Shaping an antibody against ClpS

A histidine, able both to pack against side chains and to form hydrogen bonds, stands out at this site on cyanobacterial ClpS, the adapter protein of the ATP-dependent Clp protease. Nearby lie methionine-rich helices and an acidic loop. The binder is an antibody Fv. All structures and outcomes here are computer predictions, not measurements.

Target sequence: MAVDTIKSRSTSTVRKPAPRYRVLLHNDDFNSMEYVVESLMKVVPSLSMPQAVNVMMQAHVSEVGVVIVCAQEHAEFYCEGLKGKGLTSSIEPEE

Starting antibody: VH: QVQLVQSGAEVKKPGASVKVSCKAFGYNVLWNLMHWVRQAPGQGLEWVGWIFFLNGNTRYAQKFQGRVTMTRDTSISTAYMELSRLRSDDTAVYYCARMPISFGGDSGDYWGQGTMVTVSS VL: DIQMTQSPSSVSASVGDRVTIACQASQSVKDRLNWYQQRPGKAPQLLIYKASSLASGVPSRFSGSGSGTDFTLTINSLQPEDFATYYCQQDKSPPYTFGGGTKLEIK

Here is the predicted structure of the unmutated complex.
């Protein structure tokens, strides 16, 4: 207990925040806008419908939209879920 | 059958506003963009902007920013384009159109019959 | 904004001729290039989407090619109904700009 407290400086510098990842949705020529929004909400339940619509439109207009930013394990889970719906998805470190 | 039916021709003076309507038949407007394109007499096509029926979000070409307003009424499947502070060089045929979309879907296009707007003193 | 340059601005041709029309984008539009036909007094009508795909009901004498910045519409064996004005349009990013048009006239 006291040893951990004495190491408080190293604890604050050694314990980095978990790296965060962006889950990306890419534009595609196969899936309707409605299906994309429904799939986003099903795979990522924390997205509201307005948020899912904005992500879809971002991908439509700009080729890529940011679905969510989260820990790597969740990002991989969401990315695979979106791919399982037939969407095009990837992840990248937030930095 | 998909059909876009526009309001009739308008004659306006400089400085006035015009509001053109476009009623859609035969498809679900909700998940679609409605584009507006104009063509001055003897000239080419010029994209004005689009509106997304679902949420009313718009995108305008920069030259129309501040003078154009696009709206819609989903309950009657109708889009509107209003152009304010009219000038003689706004004289054109104004079309509404559904164009191919990037997130899959219909490979076809649908155009209204066009609305002639004449701006003259 | 992405500028679209068409050439030629007009072309005279005879029934049965082969005609090509060029369209150049000021920056890459990948394959997001459409071709429209407009007959006098009518609304435009889609011919080609995604650079090379024929729209429904369009005769096979029409074809499109190209990617990136350079695109071509080809009309083989012109028919009387093909005398019209042709426009390219990019739909990669707003504003979805059109080329200046190419008027195809009977010789």
């Amino acid at each position: 207990m006291a040893v951990d407290t004495i190491k408080s400086r190293s604890t604050s510098t050694v314990r980095k925040p978990a790296p965060r990842y962006r889950v990306l949705l890419h534009n595609d020529d196969f899936n309707s806008m409605e299906y994309v929004v429904e799939s986003l909400m099903k795979v990522v339940p924390s997205l509201s419908m307005p948020q899912a619509v904005n992500v879809m439109m971002q991908a439509h207009v700009s080729e890529v939209g940011v679905v969510i930013v989260c820990a790597q394990e969740h990002a991989e889970f969401y990315c695979e879920g979106l791919k399982g719906k037939g969407l095009t998805s990837s992840i990248e470190p937030e930095e | 059958q998909v059909q876009l039916v526009q309001s009739g021709a308008e004659v306006k003076k400089p400085g006035a506003s015009v509001k053109v309507s476009c009623k859609a038949f035969g498809y679900n407007v909700l998940w679609n963009l409605m584009h507006w394109v104009r063509q001055a007499p003897g000239q080419g096509l010029e994209w004005v902007g689009w509106i997304f029926f679902l949420n009313g979000n718009t995108r305008y070409a920069q030259k129309f920013q501040g003078r154009v307003t696009m709206t819609r009424d989903t309950s009657i499947s109708t889009a509107y384009m209003e152009l304010s502070r009219l000038r003689s060089d706004d004289t054109a045929v104004y079309y509404c159109a559904r164009m191919p979309i990037s997130f899959g879907g219909d490979s076809g296009d649908y155009w209204g019959q066009g609305t002639m707007v004449t701006v003259s003193s | 904004d992405i500028q679209m340059t068409q050439s030629p601005s007009s072309v005279s041709a005879s029934v049965g001729d082969r005609v090509t029309i060029a369209c150049q984008a000021s920056q890459s539009v990948k394959d997001r290039l459409n071709w429209y036909q407009q007959r006098p007094g009518k609304a435009p009508q889609l011919l080609i989407y995604k650079a090379s795909s024929l729209a429904s009901g369009v005769p096979s004498r029409f074809s499109g090619s190209g990617s990136g910045t350079d695109f071509t519409l080809t009309i083989n064996s012109l028919q009387p109904e093909d005398f019209a004005t042709y426009y390219c349009q990019q739909d990669k990013s707003p504003p979805y700009t059109f080329g200046g048009g190419t008027k195809l006239e009977i010789k």

H: marks heavy-chain residues, L: marks light-chain residues, and unprefixed residues belong to the target. Numbering is sequential along each chain. Each variant is made from, and compared with, the incumbent, the best design so far.

Q: H:Ser107, in CDR-H3, has no stable contact with the target. What does H:S107K do?

A: The variant ranks better and becomes the incumbent. The lysine lies against Asp29 and hydrogen-bonds to its backbone. Its length and positive charge probably suit this acidic loop.

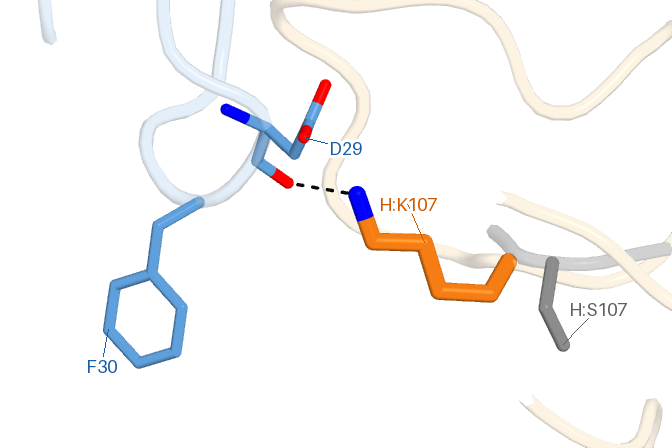
H:S107K beside Asp29 and Phe30, with the old side chain gray, the new one orange and target residues blue. In every panel, a dashed line is a polar contact in that particular model; some don't hold up in repeat predictions, and the text doesn't count them.

Q: H:Leu33 in CDR-H1 rests against Met33 and His60, while H:Arg59 in CDR-H2 grazes Val61. How do H:L33V and H:R59K fare together?

A: They rank worse and are dropped. Valine only brushes Met33, Met57 and His60, and lysine finds no steady partner. Although hydrogen bonds appear elsewhere, the shorter valine may leave the helical surface poorly covered.

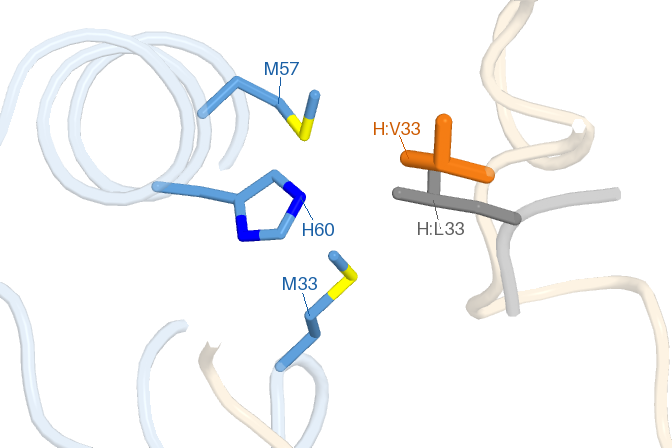
H:L33V with Met33, Met57 and His60.

Q: In CDR-H3, H:Ser102 hydrogen-bonds to Asn27 and, through its backbone, to His60, while H:Gly104 skims Asp29 and Asn31. What follows from H:S102P with H:G104Q?

A: The pair is expected to reduce affinity and is not kept. Proline contacts Met33 and His60 without the serine's hydrogen bonds, and glutamine makes no lasting contact. H:Phe103 also loses its backbone pairing with Asp28 and Met33. Proline, lacking both a hydroxyl and a backbone NH, is a plausible cause.

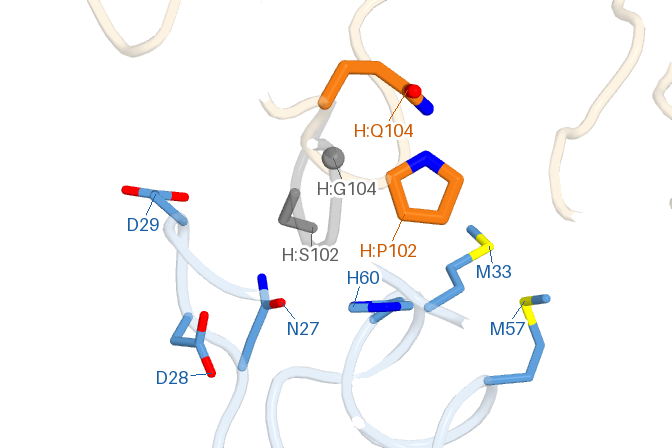
H:S102P and H:G104Q near Asn27, Asp29, Met33 and His60.

Q: H:Ser102 bonds to Asn27 and His60, whereas H:Gly105 has no regular partner. What about H:S102Y with H:G105Q?

A: This variant ranks worse, so the incumbent stays. Tyrosine leans on Asn27, glutamine stays free, and the hydrogen bonds of H:Ser102 and H:Phe103 disappear. The bulky ring may unseat the loop.

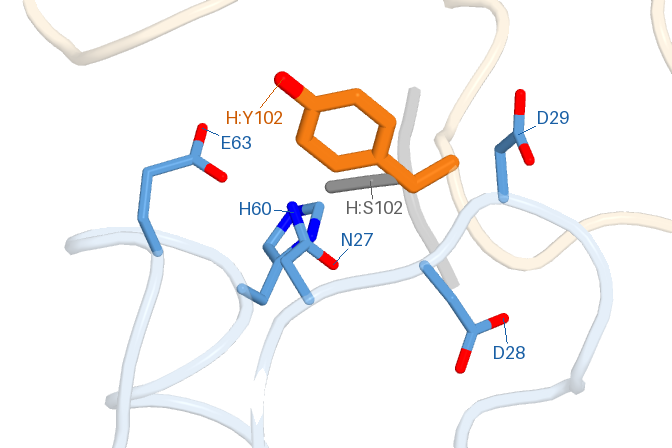
H:S102Y near Asn27, Asp28, Asp29, His60 and Glu63.

Q: H:Trp31 in CDR-H1 covers Met33, Glu34, Val37 and Met49, and H:Gly104 lightly touches Asp29 and Asn31. How does H:W31I with H:G104F compare?

A: It ranks far worse and is discarded. The antibody cannot be placed reliably, so its new contacts are unknown. Losing the broad indole ring could be responsible, as could crowding by the phenylalanine.

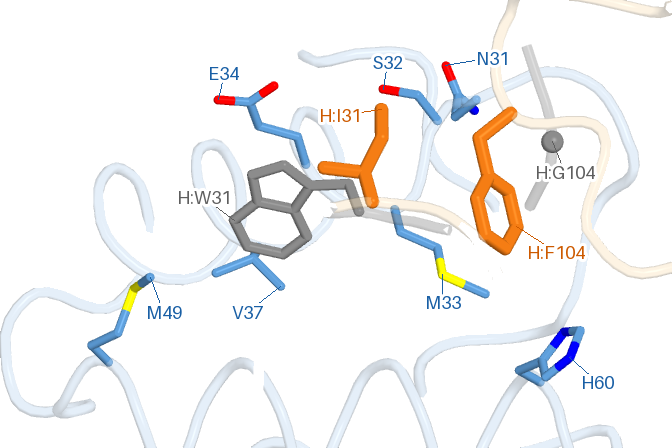
H:W31I and H:G104F laid onto the earlier design's pose, near Asn31, Met33, Glu34, Val37 and Met49.

Q: H:Trp31 spans that same helical patch, while L:Lys30 in CDR-L1 makes no sustained contact. What happens with H:W31H and L:K30Y?

A: They are expected to reduce affinity sharply and are rejected. Again no trustworthy pose emerges. Both variants that remove the tryptophan fare badly, suggesting that its large surface matters, though neither changes it alone.

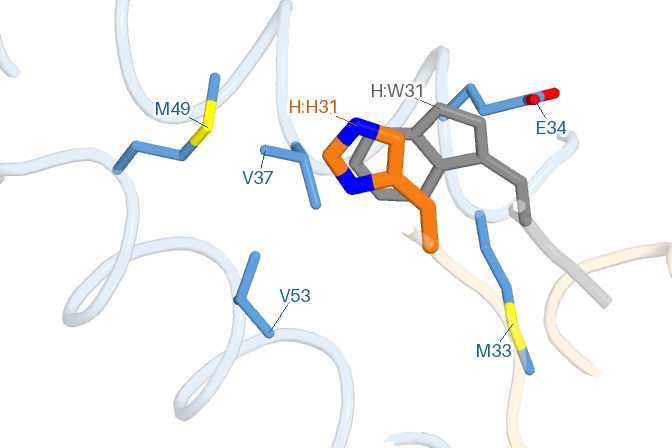
H:W31H with Met33, Glu34, Val37, Met49 and Val53.

Q: What does H:S102P do by itself, replacing the serine that bonds to Asn27 and His60?

A: It ranks worse, and serine remains. Proline sits against both residues and gains a backbone hydrogen bond with Asp29, which apparently does not repay the bonds lost. This substitution could therefore account for the earlier result with H:G104Q.

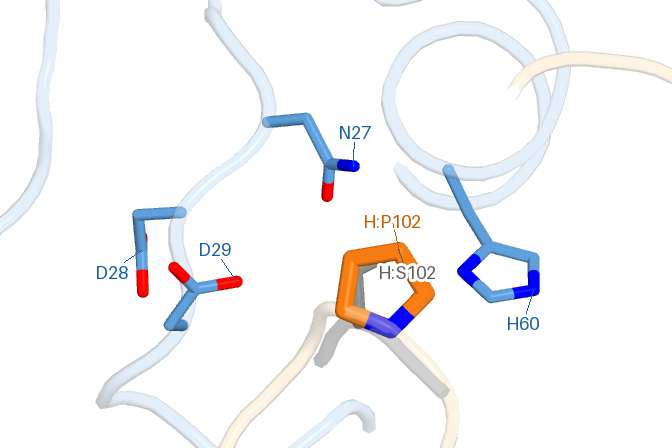
H:S102P with Asn27, Asp28, Asp29 and His60.

Q: H:Lys107 lies along Asp29 and bonds to its backbone. What is the effect of H:K107G?

A: The variant ranks worse, so lysine is retained. Glycine has no side chain to reach the target, supporting the idea that the Asp29 contact is useful.

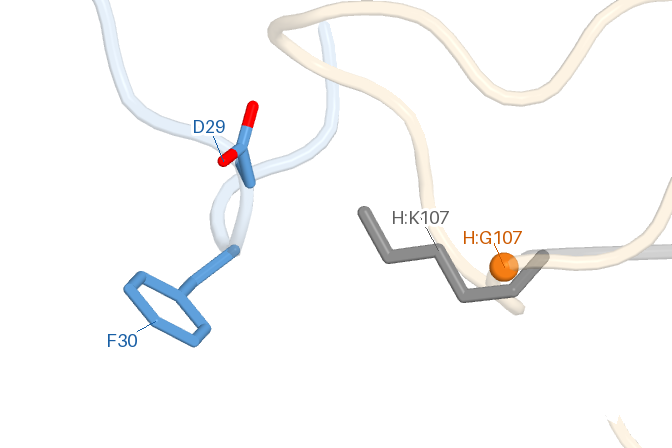
H:K107G beside Asp29 and Phe30.

Q: H:Phe103 in CDR-H3 nestles among Asn27, Asp28, Met33, Val36, Met56, Ala59 and His60, pairing its backbone with Asp28 and Met33. How does H:F103R fare?

A: It ranks about the same, and the incumbent stands. Arginine packs only against His60, and H:Ser102 loses its hydrogen bonds. The contacts do not explain why so much can be given up at no evident cost.

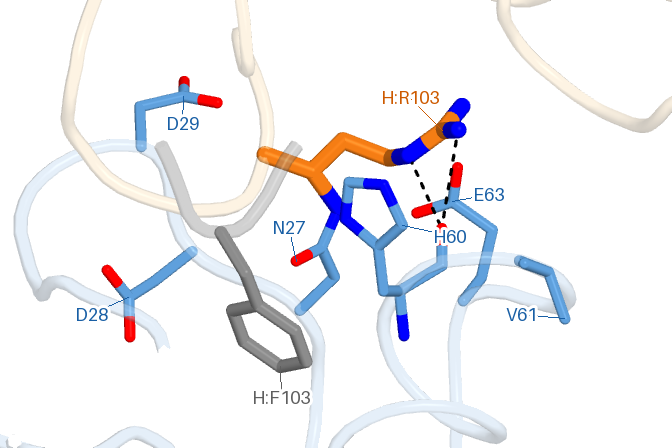
H:F103R, with the old binder laid onto the new pose, near Asp28, Asp29, His60 and Glu63.

Q: H:Ile101 in CDR-H3 rests on His60, and H:Ser102 bonds to Asn27 and His60. What comes of H:I101V with H:S102G?

A: Predicted affinity is essentially unchanged, and neither is adopted. Glycine makes only glancing contacts, and the salt bridge from L:Arg32 to Asp29 goes. However, the valine backbone bonds to His60, and the H:Phe103 backbone to Asn27 and His60, which may compensate.

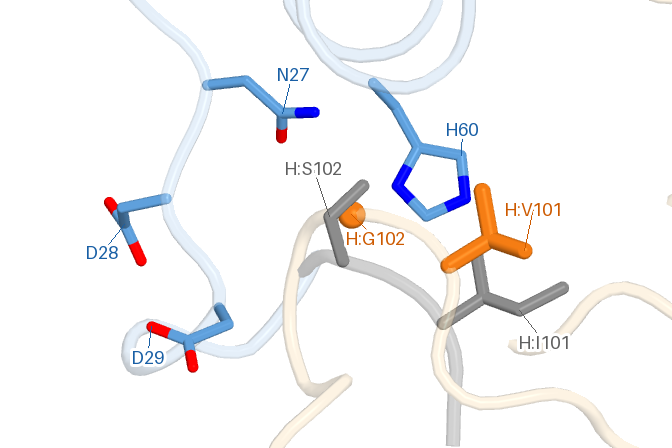
H:I101V and H:S102G with Asn27, Asp28, Asp29 and His60.

Q: H:Phe52 in CDR-H2 presses against Met33, Met56 and Met57, while L:Ser93 in CDR-L3 just reaches Val61. What do H:F52M and L:S93W bring?

A: The variant ranks far worse and is set aside. The new methionine retains only Met57, tryptophan meets Ser62, and CDR-H3 loses backbone bonds to His60 and Met33. Aromatic rings pack well against methionine, so losing H:Phe52 is a likely cause, although the tryptophan may contribute.

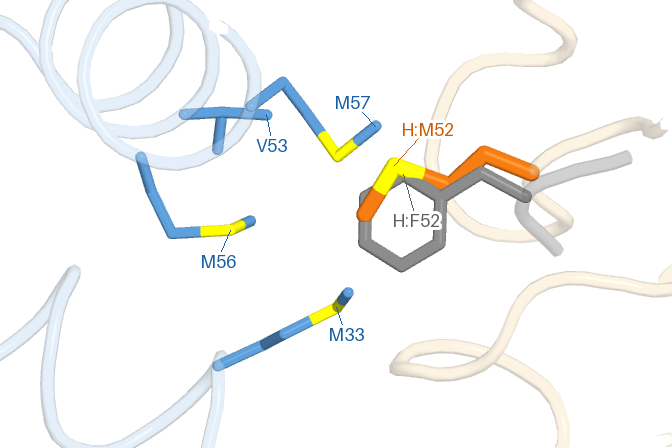
H:F52M with Met33, Val53, Met56 and Met57.

Q: H:Ile101 contacts His60, and L:Pro94 in CDR-L3 contacts Val61. How do H:I101T and L:P94L perform?

A: The pair is expected to enhance affinity, and both enter the incumbent. Each new side chain keeps the old partner, while H:Ser102 loses its backbone bond to His60. Threonine may offer the histidine a more polar neighbour, and leucine may fit Val61 more snugly, but their effects cannot be separated.

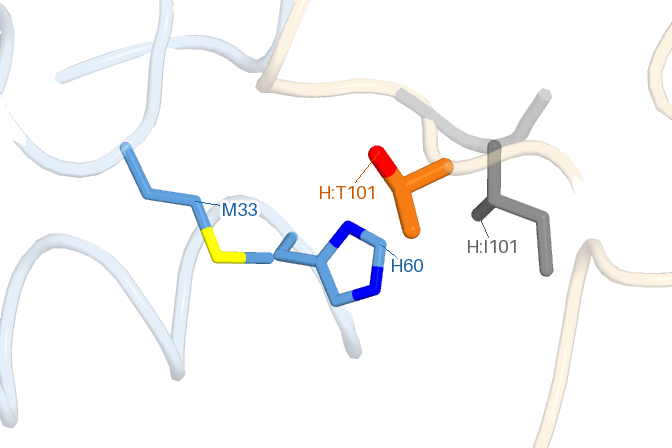
H:I101T beside Met33 and His60.

Q: H:Gly104 now pairs its backbone with that of Asn31. What does H:G104R change?

A: The ranking holds about level, and glycine stays. Arginine makes the same backbone bond, an interaction that seems to need no particular side chain.

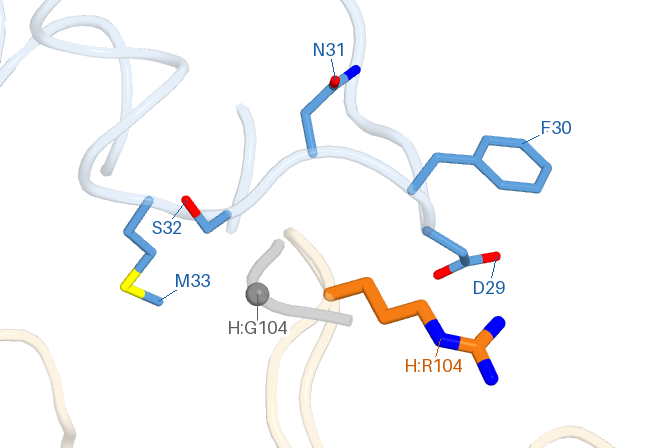
H:G104R with Asp29, Phe30, Asn31, Ser32 and Met33.

Q: H:Ser102 hydrogen-bonds to Asn27 and His60, and H:Lys107 to the Asp29 backbone. What about H:S102K with H:K107A?

A: The variant ranks roughly even with the incumbent, which is kept. Alanine lets go of Asp29, but the new lysine bonds to the Phe30 backbone. H:Phe103 trades its bond with Asp28 and packing against Met33 for bonds to Asn31 and His60, while H:Gly104 pairs with Asp28. This rearrangement may offset the losses.

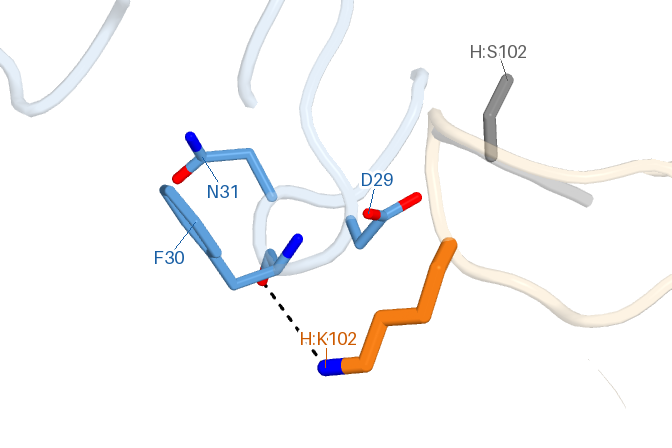
H:S102K, with the old binder laid onto the new pose, near Asp29, Phe30 and Asn31.

Q: H:Leu33 touches Met33 and His60, and H:Phe103 sits between the target's loop and helices. What results from H:L33Q with H:F103L?

A: They rank worse and are not carried forward. Glutamine hydrogen-bonds to His60. Leucine keeps Met33, Met56 and His60 but loses Asn27, Asp28, Val36 and Ala59. Poorer packing is possible, yet arginine at H:103 loses more without penalty, so the polar glutamine may matter as much.

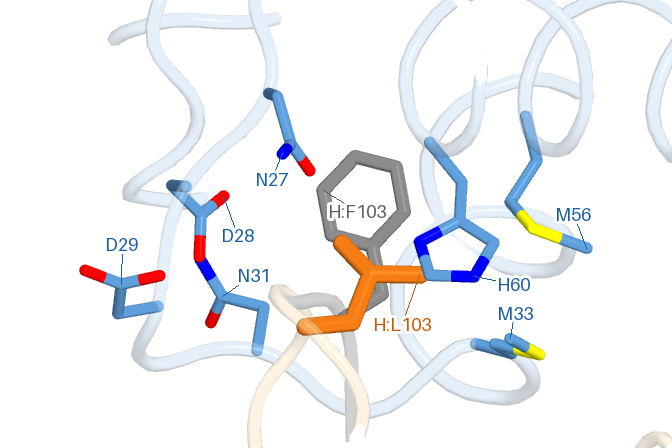
H:F103L near Asn27, Asp28, Met33, Met56 and His60.

Q: H:Asn57 in CDR-H2 has no consistent contact, and H:Gly104 shares a backbone bond with Asn31. How do H:N57D and H:G104Q fare?

A: This variant ranks better and takes over as incumbent. Aspartate grazes Met57, glutamine preserves the Asn31 bond, and H:Lys107 gains a salt bridge with Asp29. The benefit may thus be indirect, and neither substitution can be credited alone.

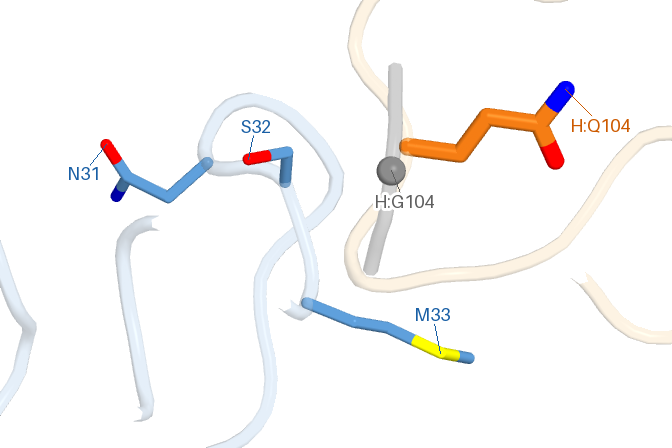
H:G104Q with Asn31, Ser32 and Met33.

Q: H:Arg59 brushes Met57 and Val61, while H:Lys107 holds Asp29 through packing, hydrogen bonding and a salt bridge. What do H:R59Y and H:K107R do?

A: They are expected to reduce affinity, and both are dropped. Tyrosine finds no stable partner. Arginine keeps the packing and backbone bond at Asp29 but not the salt bridge, hinting that geometry matters alongside charge, though the tyrosine may share the blame.

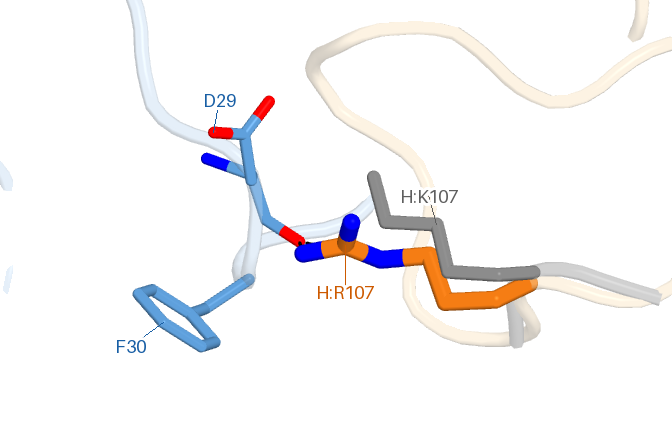
H:K107R beside Asp29 and Phe30.

Q: With H:Lys107 engaging both the backbone and the carboxylate of Asp29, what does H:K107A do alone?

A: It ranks worse, and lysine stays. Alanine makes no steady contact. Its earlier tolerance alongside H:S102K may reflect that other lysine reaching the same target loop.

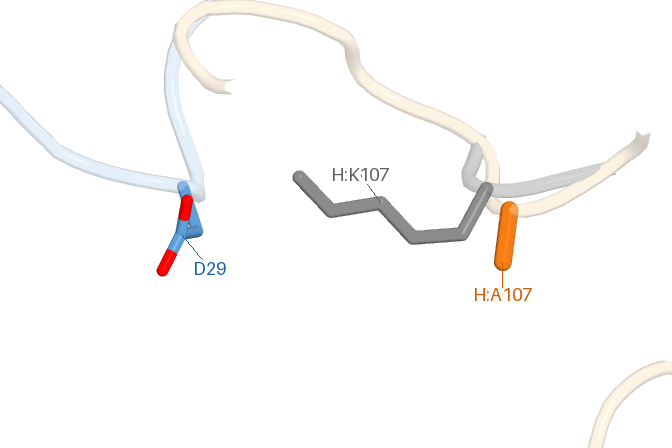
H:K107A beside Asp29.

The best design overall carries H:N57D, H:I101T, H:G104Q, H:S107K and L:P94L. It ranks far better than the start, and its interface is predicted with confidence.

Final antibody: VH: QVQLVQSGAEVKKPGASVKVSCKAFGYNVLWNLMHWVRQAPGQGLEWVGWIFFLNGDTRYAQKFQGRVTMTRDTSISTAYMELSRLRSDDTAVYYCARMPTSFQGDKGDYWGQGTMVTVSS VL: DIQMTQSPSSVSASVGDRVTIACQASQSVKDRLNWYQQRPGKAPQLLIYKASSLASGVPSRFSGSGSGTDFTLTINSLQPEDFATYYCQQDKSLPYTFGGGTKLEIK

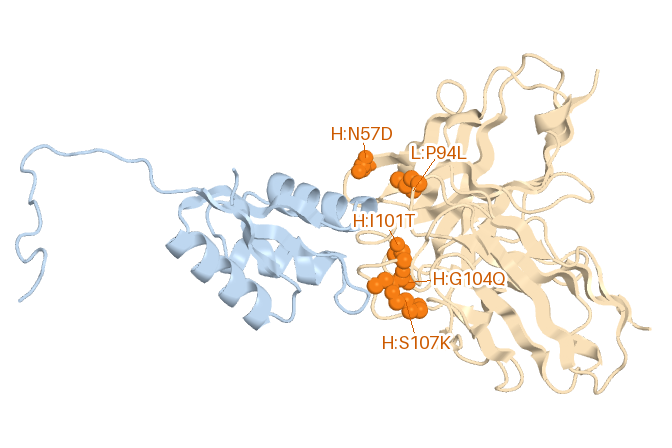
The whole final complex, with the target pale blue, the binder pale orange and side chains that differ from the start as orange spheres.

On the target's helices, the predictions favor broad aromatic and nonpolar side chains. H:Trp31 covers Met33, Glu34, Val37 and Met49, and H:Phe52 meets Met33, Met56 and Met57. H:Leu33, H:Trp50, H:Leu54 and L:Leu94 extend this packing. Around His60, they favor small hydroxyl-bearing residues, H:Thr101 and H:Ser102, which both hydrogen-bond to it in the final model. H:Phe103 bridges loop and helices, although arginine ranks similarly there, and H:104 meets Asn31 through its backbone.

At Asp29, the predictions favor positive charge, supplied by L:Arg32, L:Lys50 and H:Lys107, the last being best supported by single substitutions. They argue against proline at H:102 and against shortening H:107 without compensation. On the less certain evidence of paired substitutions, they also disfavor tyrosine at H:102, a smaller or polar residue at H:33, and especially the loss of the large rings at H:31 and H:52.